# Nanobody substitutions against an initiator Rep WH1 domain protein

The target is the initiator Rep protein WH1 domain-containing protein from Planococcus.

Target sequence: MGVFILEHQIINEGKYMMEIYQGNALTEMEKKIIFIVASLVNKTDQEDQTYELPIDELYRFLELEGLNSHLQFKEIIDELMSKVVEIPREDGGWLMTHWLASVKYIKDTEVIQFTFSSKLMPYFLQLKRYLFNCKS

Starting nanobody, numbered sequentially along the chain: QVQLQESGGGLVQAGGSLRLSCAASGRTSSVLIMAWFRQTPGKEREFVAAINNLFGSPLYADSVKGRLTISRGNAKNTVSLQMNVLKPDDTAVYYCAAISLNNLGIYGYWGQGTQVTVSS

Co-folded model of the target and the binder:
Amino acid sequence: MGVFILEHQIINEGKYMMEIYQGNALTEMEKKIIFIVASLVNKTDQEDQTYELPIDELYRFLELEGLNSHLQFKEIIDELMSKVVEIPREDGGWLMTHWLASVKYIKDTEVIQFTFSSKLMPYFLQLKRYLFNCKS
Amino acid sequence: QVQLQESGGGLVQAGGSLRLSCAASGRTSSVLIMAWFRQTPGKEREFVAAINNLFGSPLYADSVKGRLTISRGNAKNTVSLQMNVLKPDDTAVYYCAAISLNNLGIYGYWGQGTQVTVSS
């Protein structure tokens, strides 16, 4: 009974995050970043999971090239991390957070490391399922 | 822009195994997600599994969990579907599909399909 109730809550609450994603709150570049991060999330991930991407691969997908690519990426991340996400909860409360908790450039290994709040894990999993299962 | 080619289909007895492969060619640099779908006659195309092309993070349909495994292949821009403990219900045409970052949320590229037939 509790598991069934929680599942319905997560489905309904996750619709708000998907609506924000689909709407005009995010730029196209920000949507690409969130898509990439969501695509890496797994059910078995740890509560403190980090998600790493080689910077060359990430910049290639984002079509960031040339001498100013690091500055451009940092500006995109700065804007994305300033955006608040509010998820109305089925219990009458709310969750207020950001899409990402941190973005870290690790120069020695040339990776970008992403994190998000563990409270968003079920919603990111729902987003992944939506994005991977979408049809033409 | 992106061409997908499946291989590895065929006839197999129930309880057996097959390994499908899909190779992407063309403008593959923007391909993020590669996936397998299947279709039986008279039914809609069904999602089977997908994988992130960068790190191999997979997603499975509930109906195939534990029996089918999607993975990146050894060759660049290749994915495989390992199919174990096959059942007659797994008989279908299996299609490879891909999502490009240039058209997010849409499987814009499809292979021609490969037949898998599981006999009892």
């Amino acid at each position: 009974m509790g598991v069934f109730i929680l599942e319905h809550q997560i489905i309904n609450e996750g619709k708000y995050m998907m609506e924000i994603y689909q709407g005009n709150a995010l730029t196209e570049m920000e949507k690409k970043i969130i898509f990439i991060v969501a695509s890496l999330v797994n059910k078995t991930d740890q509560e403190d999971q980090t998600y790493e991407l080689p910077i060359d691969e990430l910049y290639r997908f984002l079509e960031l090239e040339g001498l100013n690519s690091h500055l451009q990426f940092k500006e995109i991340i700065d804007e994305l991390m300033s955006k608040v996400v509010e998820i109305p909860r089925e219990d009458g409360g709310w969750l207020m957070t950001h899409w990402l908790a941190s973005v870290k450039y690790i120069k020695d290994t040339e990776v970008i490391q992403f994190t998000f709040s563990s409270k968003l894990m079920p919603y990111f999993l729902q987003l992944k399922r939506y994005l991977f299962n979408c049809k033409s | 822009q992106v061409q997908l080619q499946e291989s590895g289909g065929g006839l197999v007895q129930a309880g057996g195994s097959l390994r499908l492969s899909c190779a992407a060619s063309g403008r593959t640099s923007s391909v993020l997600i590669m996936a397998w779908f299947r279709q039986t006659p008279g039914k809609e195309r069904e999602f089977v599994a997908a994988i992130n092309n960068l790190f191999g993070s997979p997603l499975y349909a509930d109906s195939v969990k534990g029996r089918l495994t999607i993975s990146r292949g050894n060759a660049k821009n290749t994915v495989s579907l390992q199919m174990n403990v096959l059942k007659p219900d797994d008989t279908a045409v299996y299609y490879c599909a891909a999502i490009s970052l240039n058209n997010l949320g849409i499987y814009g590229y499809w292979g021609q399909g490969t037949q898998v037939t599981v006999s009892s």

The structures and effects described here are computed predictions, assessed at the binding interface, and none has been measured.

## 1. S57E and L104P

The binder's S57, in CDR2, rests against target L40 and hydrogen-bonds to its backbone and to N42 and K128. L104, in CDR3, lies against target K31, K32 and F35. With both replaced, the modelled interaction gets stronger, and this variant becomes the working design.

The new glutamate bonds to target T44 and, through its backbone, to N42 and K128, while the proline retains only F35. An acid plausibly suits this polar patch, and proline may stiffen CDR3, but their contributions cannot be separated.

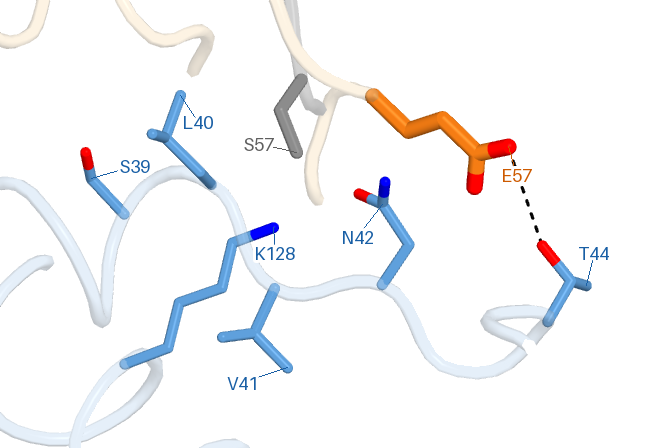
S57E beside target N42, T44 and K128, with the old side chain gray, the new one orange and target residues blue. These views use one predicted model apiece and draw its polar contacts as dashes; the text goes by what most predictions agree on, which may be fewer bonds.

## 2. F55V and L101W

F55 of CDR2 contacts target L40 and L53, and L101 of CDR3 sits among target K32, F35, I36 and F61. The pair makes the modelled interaction much weaker and is discarded.

Valine keeps the phenylalanine's partners, whereas tryptophan holds only K32. The likelier cause is therefore position 101, where a broad, rigid ring seems unable to follow leucine into the hydrophobic patch.

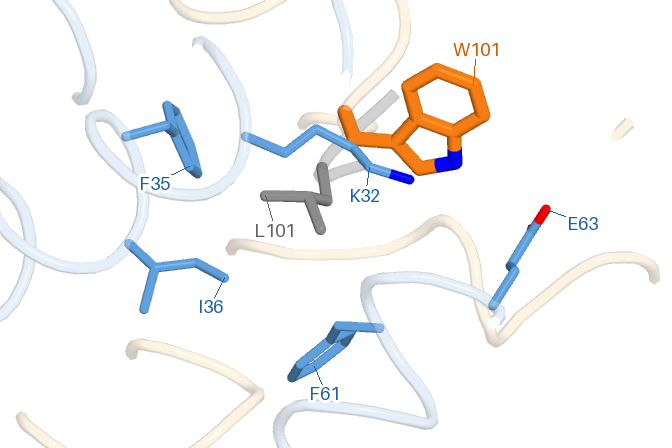
L101W with target K32, F35, I36 and F61.

## 3. V31S and N52S

In CDR1, V31 only grazes target F61. N52 of CDR2 lies against target S39 and hydrogen-bonds to it. Predicted binding is far weaker with the serines, so neither is kept.

The pose moves, and S52 makes only glancing contact with target S39 and F132. Serine is probably too short to reproduce the amide's hydrogen bond.

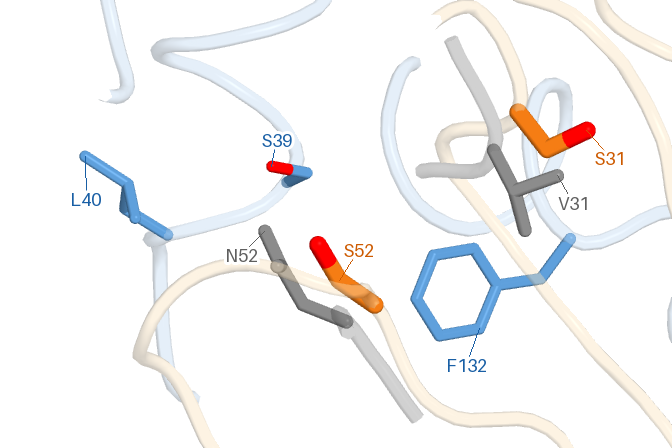
N52S and V31S, with target S39, L40 and F132.

## 4. L32I, I51T and E57F

The binder's L32 contacts target F35, I36 and F61, and its I51 hardly reaches F132. Its E57 makes the polar links to target N42, T44 and K128. Together the substitutions weaken the modelled interaction, leaving the working design unchanged.

I32 and T51 behave much like their predecessors. F57 leans on target L40 but forms none of the hydrogen bonds, which suggests that hydrophobic contact is a poor trade here.

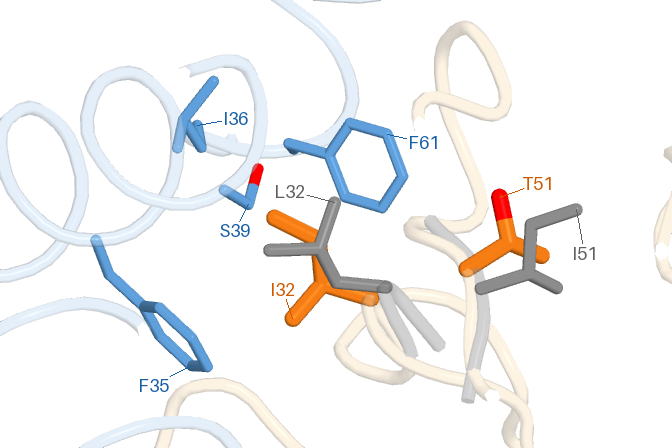
L32I and I51T, with target F35, I36, S39 and F61.

## 5. S30V and G105H

S30 of CDR1 brushes target R60 and F61. G105 of CDR3 uses its backbone to hydrogen-bond with the backbone of target L131 and with N133. The modelled interaction comes out weaker, and the pair is dropped.

V30 lies loosely by target E63. H105 meets target Y21 but loses the glycine's bonds, perhaps because a side chain prevents such a close backbone approach.

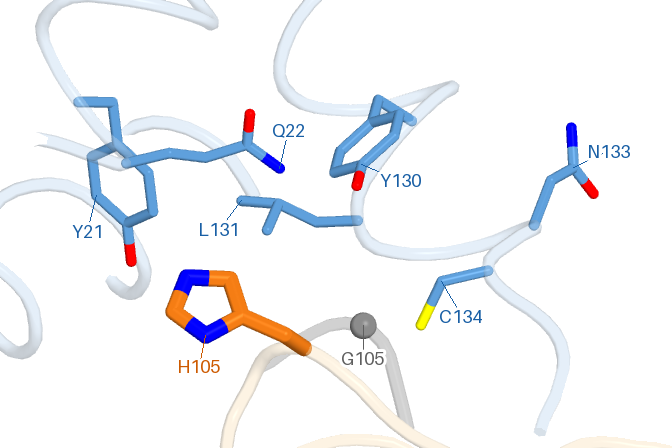
G105H among target Y21, L131 and N133.

## 6. N52L, L59I and I99T

Binder N52 bonds to target S39, L59 covers target R129, F132 and C134, and I99 touches target F35 and F132. A large loss of predicted strength follows, and all three are rejected.

In a shifted pose, L52 still meets S39 but cannot hydrogen-bond through its side chain. I59 loses R129, and T99 leaves the aromatic rings. Polar and hydrophobic anchoring both appear to suffer.

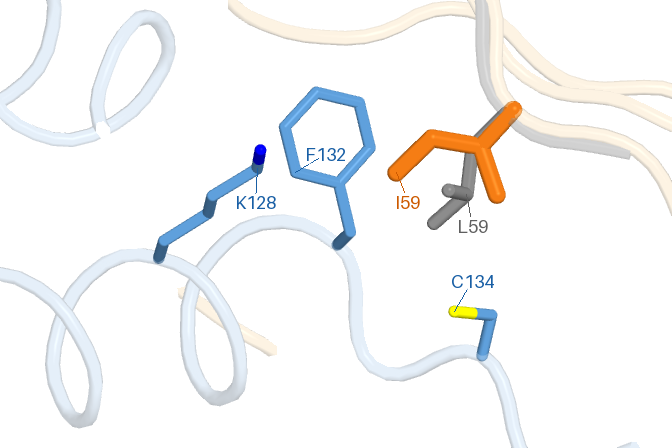
L59I with target K128, F132 and C134, the old binder laid onto the new pose.

## 7. G56S and G105R

The binder's G56 makes slight contact with target N42, while G105 supplies the backbone bonds to L131 and N133. Replacing these glycines leaves the modelled interaction far weaker, and both are restored.

The variant has no reliably predicted placement, so its contacts cannot be interpreted. The result agrees with round 5 in suggesting little room at position 105, though G56S may contribute.

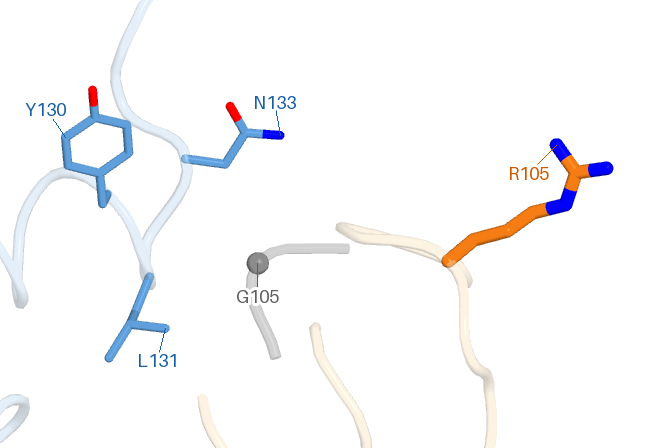
G105R near target Y130, L131 and N133, the variant laid onto the earlier design's pose.

## 8. F55N, P58A and I106T

Binder F55 rests on target L40 and L53. Neither P58 in CDR2 nor I106 in CDR3 touches the target consistently. Here the modelled interaction strengthens, and all three enter the working design.

N55 keeps only L40, and A58 and T106 still lack steady contacts. Elsewhere, binder L32 and I33 leave target F35 for L131, and binder R27 forms a salt bridge with target E63. The gain may come from this resettling, since the substituted residues' own contacts do not explain it.

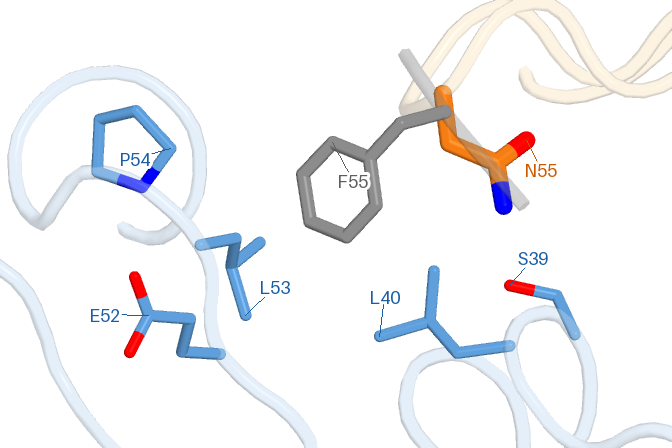
F55N with target L40, L53 and P54.

## 9. S29Y and L54F

S29 of CDR1 hydrogen-bonds to target E63 and, through its backbone, to R60. L54 of CDR2 nestles among target L40, L53 and F61. With aromatic rings at both sites, the modelled interaction weakens, and the variant is set aside.

Y29 lies against R60 and E63 without bonding to them. F54 reaches target I36 and E57 but gives up L40. The lost hydrogen bonds, an oversized ring in the pocket, or both could be responsible.

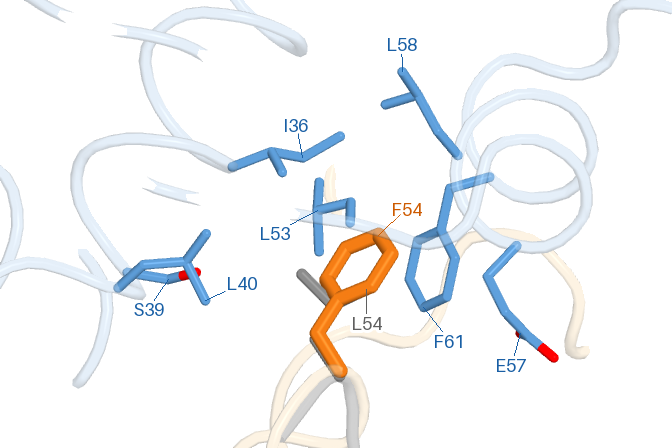
L54F among target I36, L40, L53, E57 and F61.

## 10. S29W and S30L

Binder S29 again starts bonded to target R60 and E63, with S30 just skimming F61 and E63. Predicted binding weakens sharply, so the serines stay.

W29 bonds to E63 but loses the backbone link to R60, and L30 puts a hydrophobic group against the charged E63. Binder L32 and I33 also leave target L131, suggesting that bulk here displaces CDR1.

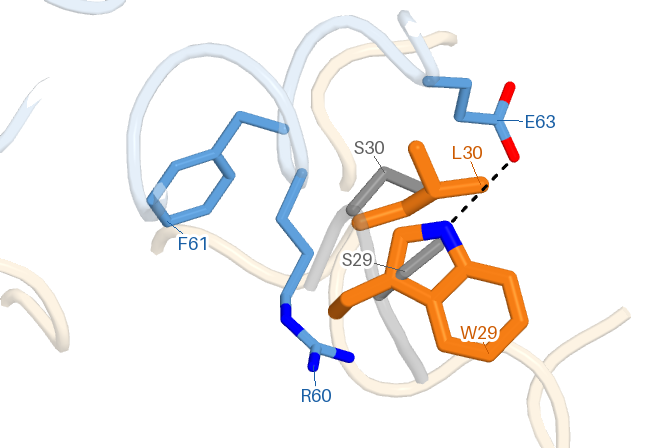
S29W and S30L beside target R60, F61 and E63.

## 11. S30M and L54F

The binder's S30 sits lightly by target F61 and E63, and its L54 contacts target L40, L53 and F61. This combination makes the modelled interaction much weaker and is not retained.

M30 presses against E63, and F54 again exchanges L40 for I36. The repeated exchange hints that the ring sits poorly, although methionine beside an acid may add its own cost.

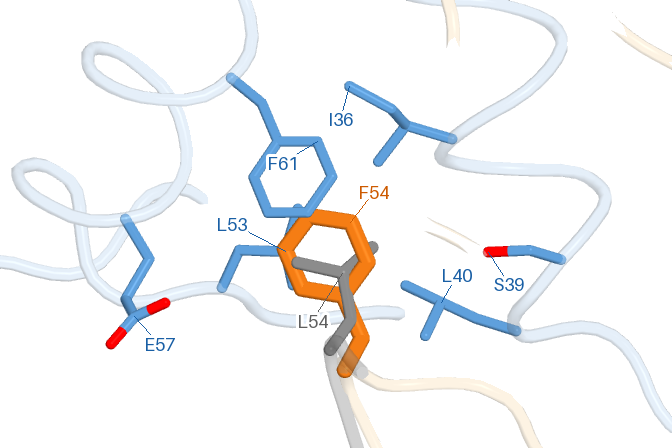
L54F with target I36, L40, L53 and F61.

## 12. I33S, L59W and L101Y

Binder I33 touches target L131 and F132, L59 touches F132, and L101 touches K32, I36 and F61. The result is a far weaker modelled interaction, and the working design stands.

S33 loses L131, while W59 adds target C134. Y101 bonds to the backbone of F61 but, like tryptophan before it, misses I36. The new contacts apparently fail to repay the lost aliphatic packing.

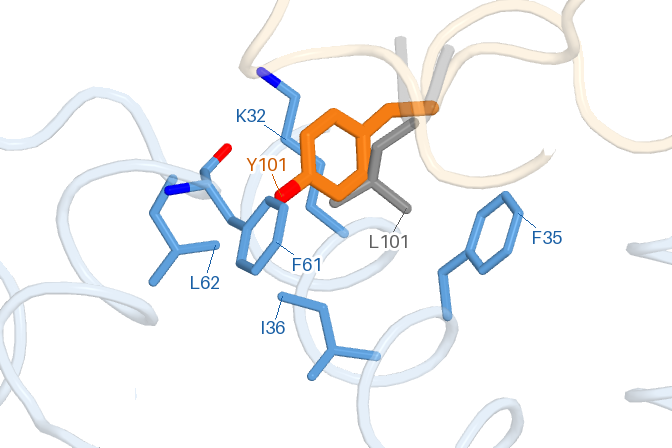
L101Y with target K32, F35, I36 and F61.

## 13. N53L and L54I

In CDR2, N53 scarcely meets target F61, and L54 occupies the pocket of target L40, L53 and F61. The modelled interaction becomes stronger, and both substitutions are carried forward.

The leucine at binder position 53 has no steady partner. I54 keeps the same pocket contacts, including the one to L40 that phenylalanine lost, and binder S30 gains a hydrogen bond to the backbone of target F61. A subtly better loop fit is plausible, but neither substitution is tested alone.

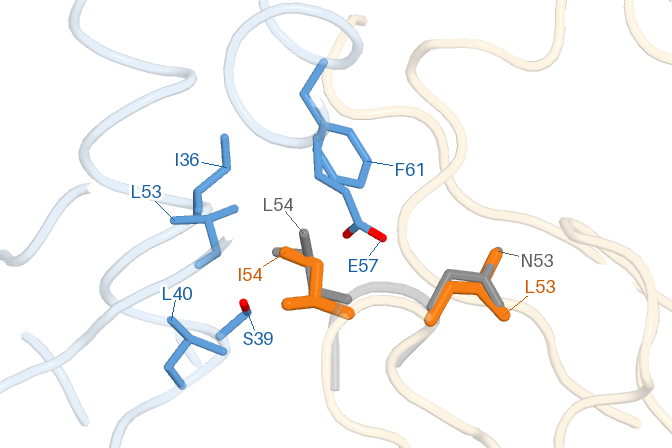
L54I and N53L, with target L40, L53 and F61.

## 14. L32I, I33V and L101G

Binder L32 contacts target F61 and L131, I33 contacts L131 and F132, and L101 contacts K32, I36 and F61. Predicted strength falls steeply, and none is adopted.

I32 turns from L131 toward F35 and I36, V33 keeps only F132, and G101 merely grazes K32. Removing the leucine side chain probably leaves a gap, and CDR1 also loses its bonds to target R60 and F61.

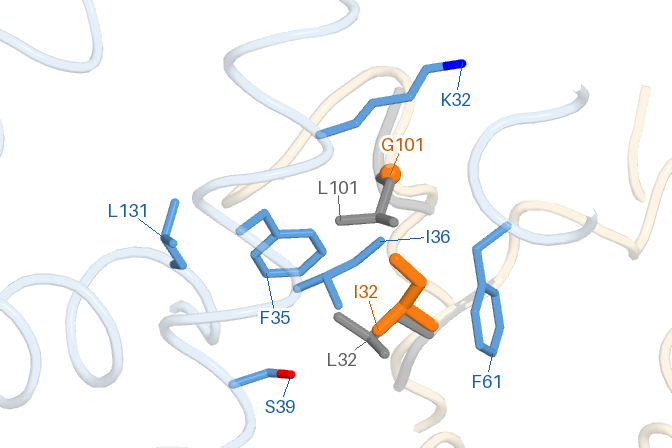
L32I and L101G, with target K32, F35, I36, F61 and L131.

## 15. L32I, I33S and I99V

The binder's L32, I33 and I99 all gather around target L131, with L32 also touching F61 and the isoleucines touching F132. The modelled interaction is much weaker after these changes, which are discarded.

I32 keeps its partners and adds F132, but S33 loses L131 and V99 is left almost out of reach. Binder N52 also loses a bond to target S39. Shortening the isoleucines likely loosens this hydrophobic cluster.

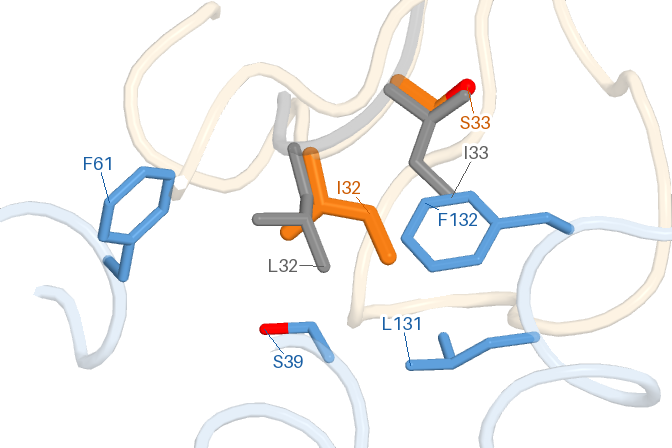
L32I and I33S, with target F61, L131 and F132.

## 16. N52T and L59Y

Binder N52 now bonds to both the side chain and backbone of target S39, and shares F132 with binder L59. The substitutions greatly weaken the modelled interaction and are rejected.

Y59 keeps F132 and adds target K128, whereas T52 has little contact left. Serine, leucine and threonine have each forfeited the S39 bond, so asparagine's combination of reach and polarity seems to matter.

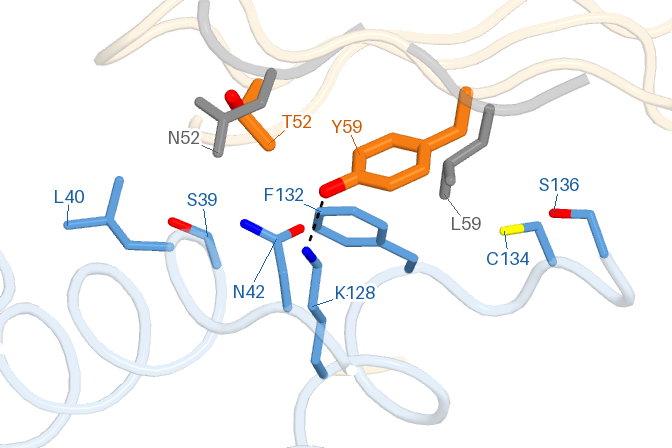
L59Y and N52T, with target S39, K128 and F132.

## 17. E57P and L101F

In the working design, binder E57 forms a salt bridge with target K128, and L101 contacts target K32, I36 and F61. The modelled interaction gets weaker, so both original residues remain.

The pose changes and P57 has no consistent contact. F101 moves toward target E28, K31 and F35, keeping K32 but abandoning I36 and F61. Both the lost charge pair and the relocated side chain could account for the decline.

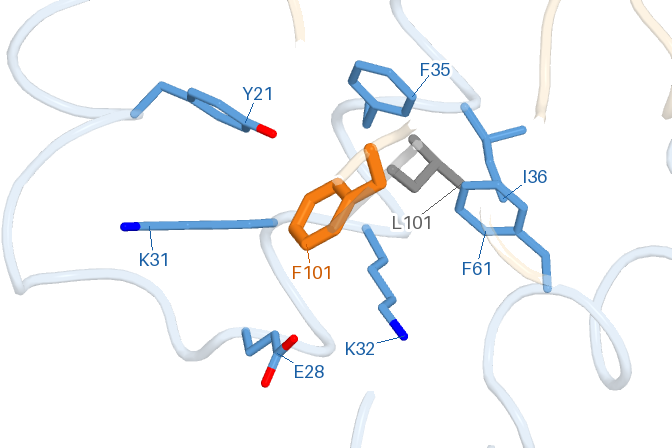
L101F with target E28, K31, K32 and F35.

## The resulting design

The best design is that of round 13, carrying N53L, L54I, F55N, S57E, P58A, L104P and I106T. Its modelled interaction is far stronger than the starting nanobody's, and its interface is predicted with confidence.

Final sequence: QVQLQESGGGLVQAGGSLRLSCAASGRTSSVLIMAWFRQTPGKEREFVAAINLINGEALYADSVKGRLTISRGNAKNTVSLQMNVLKPDDTAVYYCAAISLNNPGTYGYWGQGTQVTVSS

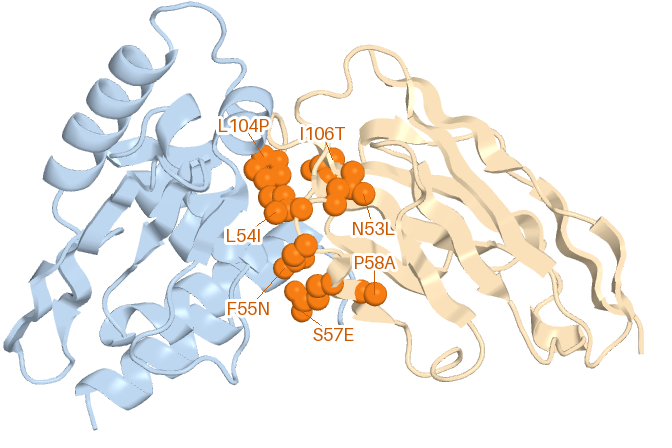
The final complex, with the target pale blue, the binder pale orange and side chains that differ from the start as orange spheres.

## What this target wants

The predictions favor medium-sized aliphatic side chains on the target's hydrophobic surfaces. Binder L32, I33 and I99 surround target L131, and the isoleucines join L59 on F132. I54 fits the pocket of target L40, L53 and F61, while L101 spans K32, I36 and F61.

Around these contacts, the predictions favor well-placed polar groups: asparagine at binder position 52 for target S39, glutamate at 57 for K128, and small serines at 29 and 30 for R60, F61 and E63. Glycine at 105 appears to let the backbone bond to target L131 and N133, with binder Y107 nearby bonding to the backbone of F132.

Since every substitution was tested alongside others, the cautions for single positions are inferences. The predictions disfavor aromatic rings at binder positions 54 and 101, shorter side chains at 33, 99 and 101, and hydrophobic replacements at 29, 30 and 57. They also argue against disturbing N52 or giving position 105 a bulky side chain.